# Substitutions in a nanobody designed against a Pseudomonas acyl carrier protein

## The starting design

The starting design was a 125-residue nanobody (VHH) directed against an acyl carrier protein from an unclassified Pseudomonas. All structures and binding effects described here were computed, and none was measured.

Target sequence: MDILSVELEIDRQVICVLAATLFVGRRQVEVESRLVEDLYMDSISMVEVVMALNEMFGIELSESGVEEWKTVKDICILVREMSLMR

Starting nanobody sequence: QVQLVESGGGSVQAGGSLRLSCAASGSTSSIKAYGWFRQAPGKEREGVAALNKVTDSTYYANSVKGRFTVSLDNAKNTVYLQMNSLKPEDTALYYCAAAKRLQVYYLEPENYDYWGQGTQVTVSA

Residues are numbered sequentially along each chain, not by an antibody numbering scheme. The nanobody sat against a largely helical surface of the target. In CDR1, K32 formed a salt bridge with target E55 and rested against target M56. In CDR2, N52 and Y59 hydrogen-bonded to target Q13 and E9 respectively, and T55 lay against target R12, Q13 and C16. Binder V54 touched target M56 and made a backbone hydrogen bond to target R26.

CDR3 contributed an unbroken run of contacts. R101 lay over target F57 and G58, while L102 nestled against target Q13, M56 and F57, its backbone bonded to that of M56. Binder V104 covered target V6 and I10, and Y105 reached target M1 and V6. Both Q103, through its backbone, and Y106 hydrogen-bonded to target Q13.

## Trial 1: S57G, Q103Y and Y106F

Given S57G, Q103Y and Y106F, the variant was expected to fall far short of the starting design in binding the target. Binder S57 had only grazed target R12, whereas Q103 and Y106 had both bonded to target Q13. Phenylalanine lacks tyrosine's hydroxyl, which may have cost one of those bonds. However, no reliable pose emerged, and the three effects could not be separated.

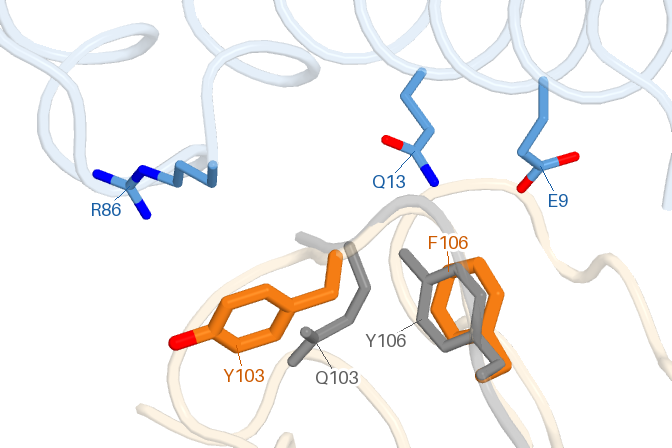
Y106F and Q103Y near target E9, Q13 and R86, with old side chains in gray, new ones in orange and target residues in blue. Each close-up shows one of several predicted models, with close polar atoms joined by dashes; the text counts only contacts that most of the models share.

## Trial 2: T55S, D56N and Y106V

With T55S, D56N and Y106V, predicted binding went down sharply, and the nanobody could not be placed with confidence. Serine removed a methyl group from the residue lying against target R12, Q13 and C16. Asparagine neutralized a side chain at the fringe of target R26, and valine could not reproduce the tyrosine's bond to Q13. Any of these might have contributed.

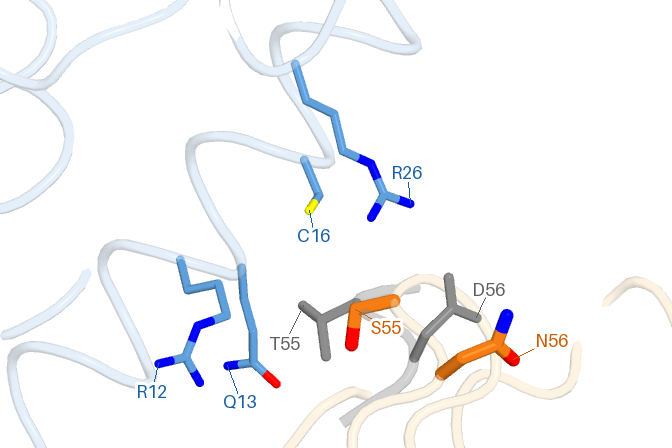
T55S and D56N, with the variant laid onto the earlier design's pose, beside target R12, Q13, C16 and R26.

## Trial 3: K32R, T55D and R101Q

Following K32R, T55D and R101Q, the modelled complex was far less stable. Three separate contact sites had changed: binder K32 at target E55 and M56, T55 at target R12, Q13 and C16, and R101 at target F57 and G58. Without a dependable pose, the loss could not be traced to any one of them, and the starting design was kept.

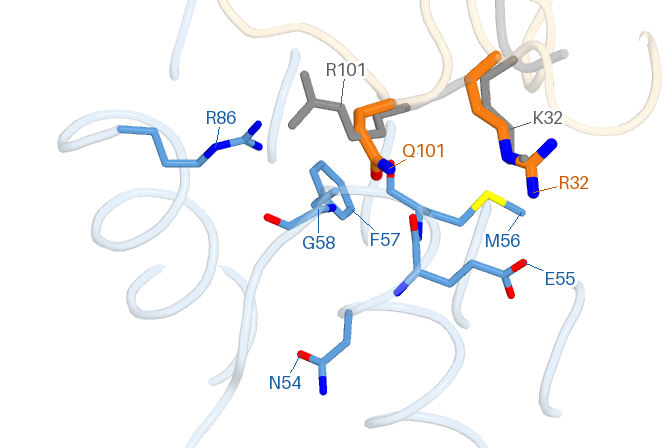
R101Q and K32R with target N54, E55, M56, F57, G58 and R86.

## Trial 4: R101Y

Our model estimated that R101Y boosted binding. The arginine had packed against target F57 and G58, but it had also held a positive charge close to target R86. Tyrosine kept both contacts without the charge. The gain plausibly came from relieving that repulsion while offering a flat ring to the phenylalanine and the exposed backbone of the glycine. This variant became the best design so far.

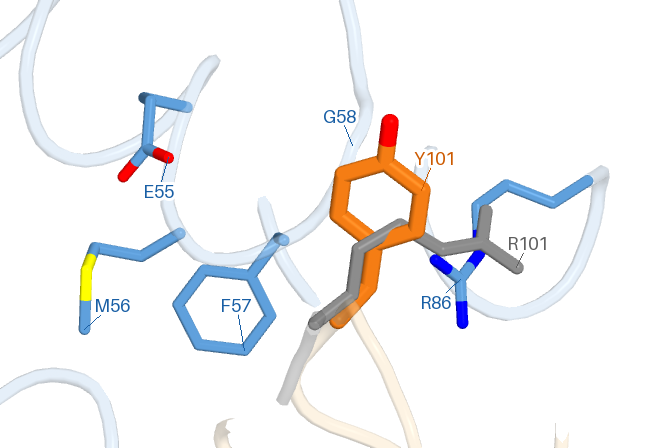
R101Y with target E55, M56, F57, G58 and R86.

## Trial 5: Y101F

Y101F left predicted affinity about the same as in the best design so far. Phenylalanine covered target F57 and G58 as tyrosine had, suggesting that the hydroxyl added little. Elsewhere, the salt bridge between binder K32 and target E55 disappeared at no evident net cost. Y101 was retained.

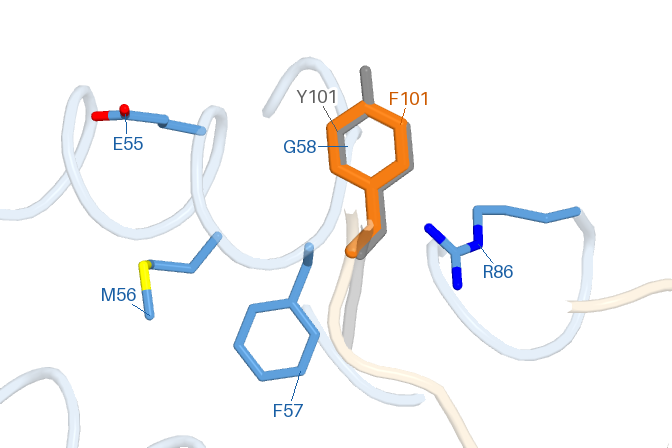
Y101F with target E55, M56, F57, G58 and R86.

## Trial 6: Y106G

Given Y106G, the variant was expected to bind far more weakly than the best design so far. In that design, binder Y106 both hydrogen-bonded to target Q13 and packed against it. Glycine removed the whole side chain and probably loosened CDR3 as well, and no credible pose remained. Because the substitution came alone, the loss could be assigned to this position.

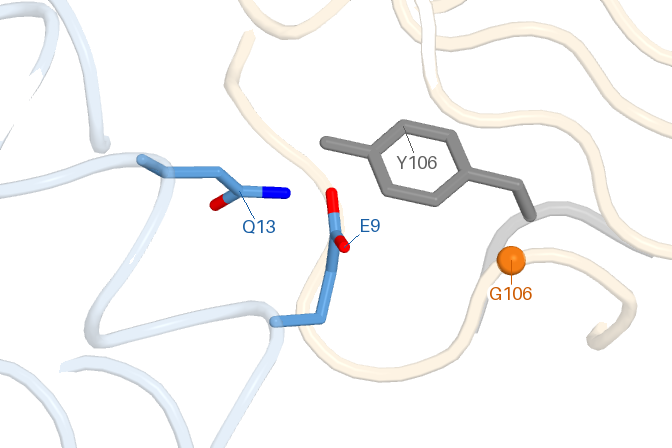
Y106G with target E9 and Q13.

## Trial 7: Y59H, Y101G and Y106L

Predicted binding dropped steeply with Y59H, Y101G and Y106L, and the position of the nanobody became uncertain. Three binder tyrosines had been replaced: Y59 had bonded to and leaned on target E9, Y101 had covered target F57 and G58, and Y106 had engaged target Q13. Their individual shares in the loss were unresolved.

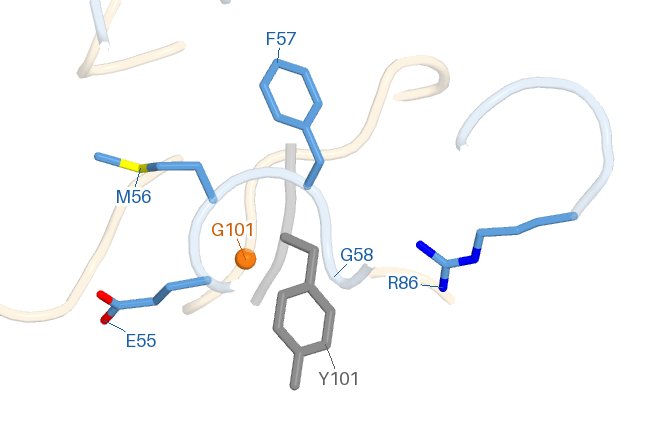
Y101G, one of this trial's substitutions, with target E55, M56, F57, G58 and R86.

## Trial 8: Y101G

Following Y101G alone, the computed complex was much less stable and had no well-defined arrangement. Glycine, like tyrosine, placed no charge near target R86, but it had no side chain to lay over F57 and G58. Removing the original arginine's charge therefore seemed insufficient: the position apparently needed bulk too, which either aromatic residue supplied.

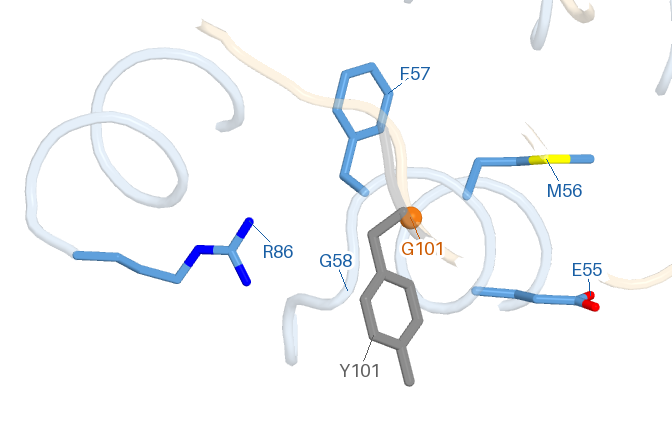
Y101G with target E55, M56, F57, G58 and R86.

## Trial 9: Y106S

Our model estimated that Y106S greatly diminished binding. Serine retained a hydroxyl but made no lasting contact with the target, presumably because it was too short to reach Q13. Binder N52 also lost its bond to Q13, and V54 its contact with target M56. The tyrosine may thus have helped to seat CDR2 as well as making its own contacts.

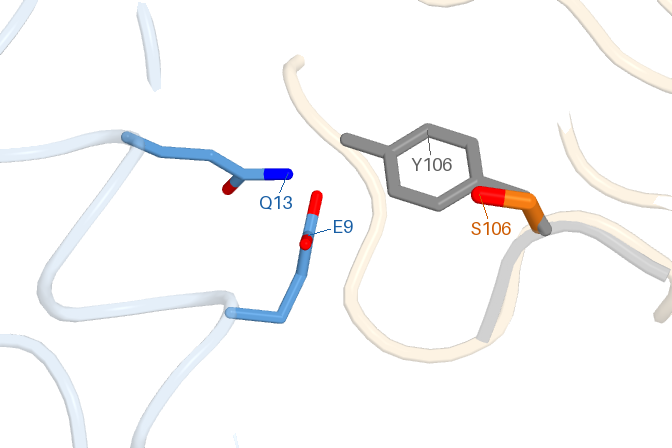
Y106S with target E9 and Q13.

## Trial 10: T55E

With T55E, predicted affinity worsened greatly, and no trustworthy pose was obtained. The binder's threonine had fitted against target R12, Q13 and C16. Although glutamate might have paired with the nearby arginine, a longer, charged side chain was probably difficult to accommodate in a site that had suited a compact, neutral one.

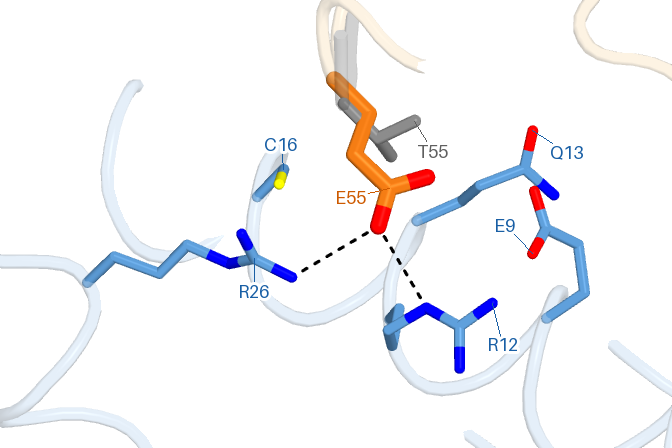
Binder substitution T55E with target E9, R12, Q13, C16 and R26.

## Trial 11: Q103R

Given Q103R, the variant was expected to surpass the best design so far in binding the target. The glutamine had bonded to target Q13 through its backbone and, in this design, also to target R86. Arginine kept the Q13 bond and exchanged the other for a hydrogen bond to the backbone of target F57. Binder S57 also gained a bond to target R12.

These additions may have outweighed the new positive charge near R86, so a like charge there was not in itself prohibitive. R103 was carried forward alongside Y101.

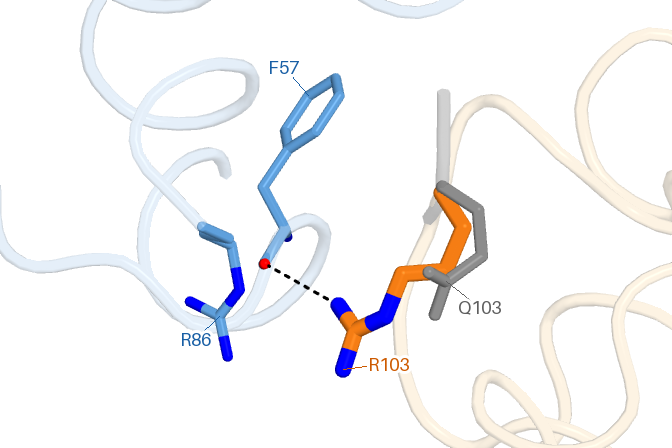
Q103R with target F57 and R86.

## Trial 12: T55D

Predicted binding went down markedly with T55D. The aspartate formed a salt bridge with target R12, and binder Y59 gained a hydrogen bond to the same residue. However, the threonine's packing against R12, Q13 and C16 was gone, as were the bonds from binder N52 to target Q13 and from the V54 backbone to target R26. The new ion pair appeared to come at the expense of the wider fit of CDR2. Neither acidic residue had been tolerated at this position.

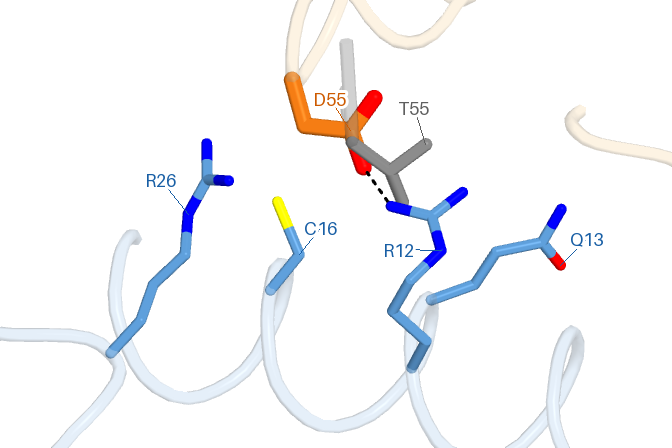
T55D with target R12, Q13, C16 and R26.

## Trial 13: Y106I

Following Y106I, the modelled complex was far less stable, with no convincing pose. Isoleucine offered hydrophobic bulk but no side-chain group able to bond to target Q13. Taken with glycine and serine, this suggested that the position depended on tyrosine's combination of reach, ring and polar tip.

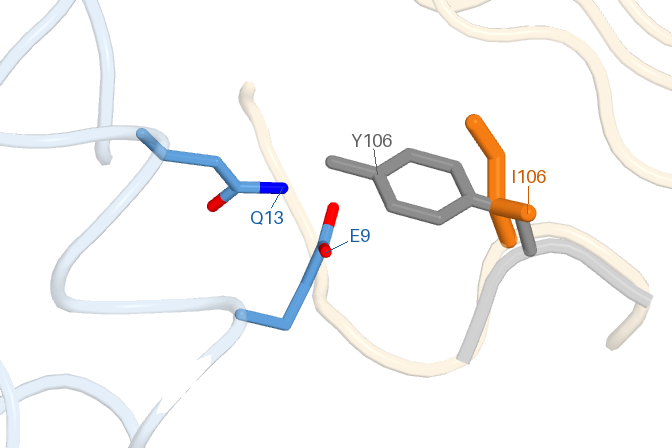
Y106I with target E9 and Q13.

## Trial 14: S57R, T58I and Y105E

Our model estimated that S57R, T58I and Y105E together boosted binding. Binder S57 had hydrogen-bonded to target R12. The arginine instead packed against R12, despite their like charges, and formed a salt bridge with target E9. Position 58 made no persistent target contact before or after, and position 105 moved from touching target V6 to touching M1.

Elsewhere, target R26 gained a backbone hydrogen bond from binder T55 and a salt bridge with binder D56. A more extensive polar network around CDR2 was a plausible explanation, although no single substitution could be credited. All three were carried into the new best design so far.

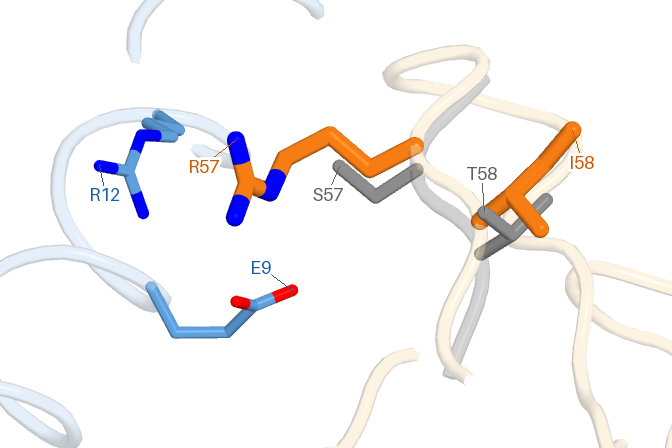
S57R and T58I with target E9 and R12.

## Trial 15: V54T, L102I and Y106L

With V54T, L102I and Y106L, predicted affinity was much worse, and the pose was indeterminate. Threonine added polarity where binder V54 had met target M56. Isoleucine moved the branch point of a side chain that had fitted against target Q13, M56 and F57, and leucine at 106 could not supply the tyrosine's bond to Q13. Given the earlier sensitivity of position 106, the result said little about the other two substitutions.

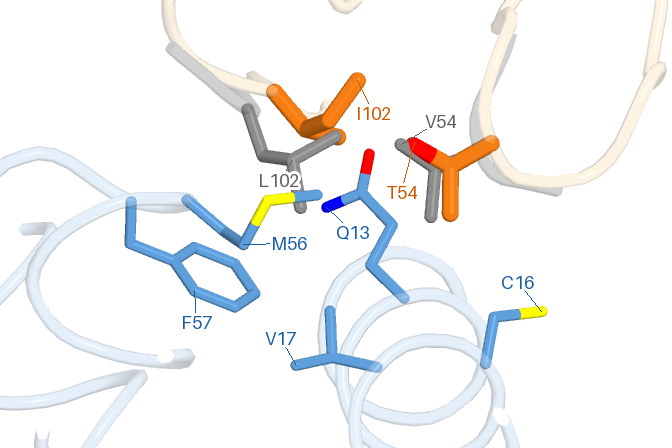
L102I and V54T, with the variant laid onto the earlier design's pose, beside target Q13, C16, V17, M56 and F57.

## Trial 16: N52L, D56F and R57K

Given N52L, D56F and R57K, the variant was expected to fall well short of the best design so far. Hydrophobic side chains replaced the binder's hydrogen-bond partner for target Q13 and its salt-bridge partner for target R26. Lysine preserved the charge facing target E9, though with a shorter reach. Lost polar pairings were a reasonable suspicion, but no secure pose was available to confirm it.

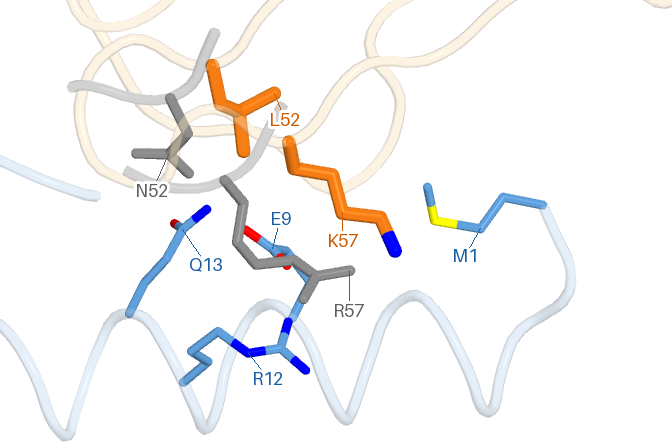
R57K and N52L with target M1, E9, R12 and Q13.

## The resulting design

The best design overall came from trial 14 and carried S57R, T58I, R101Y, Q103R and Y105E. It was predicted to bind far better than the starting design, and its interface was modelled with confidence. In that model, binder R103 packed against target R86 and kept its backbone bond to Q13, although the bond to target F57 was no longer seen.

Final nanobody sequence: QVQLVESGGGSVQAGGSLRLSCAASGSTSSIKAYGWFRQAPGKEREGVAALNKVTDRIYYANSVKGRFTVSLDNAKNTVYLQMNSLKPEDTALYYCAAAKYLRVEYLEPENYDYWGQGTQVTVSA

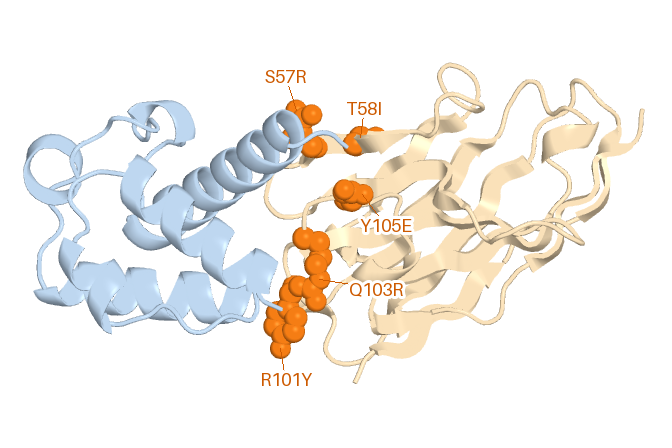
The whole final complex, with the target in pale blue, the binder in pale orange and the side chains that differ from the start as orange spheres.

## What this target asks of a binder

The predictions favored an interface centered on target Q13, held by binder N52, the backbone of position 103 and Y106. Tyrosine was the only residue that served at 106, where glycine, serine and isoleucine each caused a large predicted loss. Position 101 favored an uncharged aromatic ring, tyrosine or phenylalanine, over target F57 and G58, and arginine was preferred to glutamine at 103. Binder V54, L102 and V104 supplied hydrophobic contacts to target M56, F57, V6 and I10, although none was varied alone.

In CDR2, the predictions favored keeping the compact, neutral T55 against target R12, Q13 and C16. Around it, the best design paired binder R57 and Y59 with target E9, and binder D56 with target R26, though these contacts were not tested individually. The changes to avoid were acidic residues at binder position 55, glycine at 101 and small or aliphatic residues at 106. Charge pairing alone was a poor guide: a new salt bridge did not rescue a disturbed fit, whereas nearby like charges were tolerated when the side chain made other useful contacts.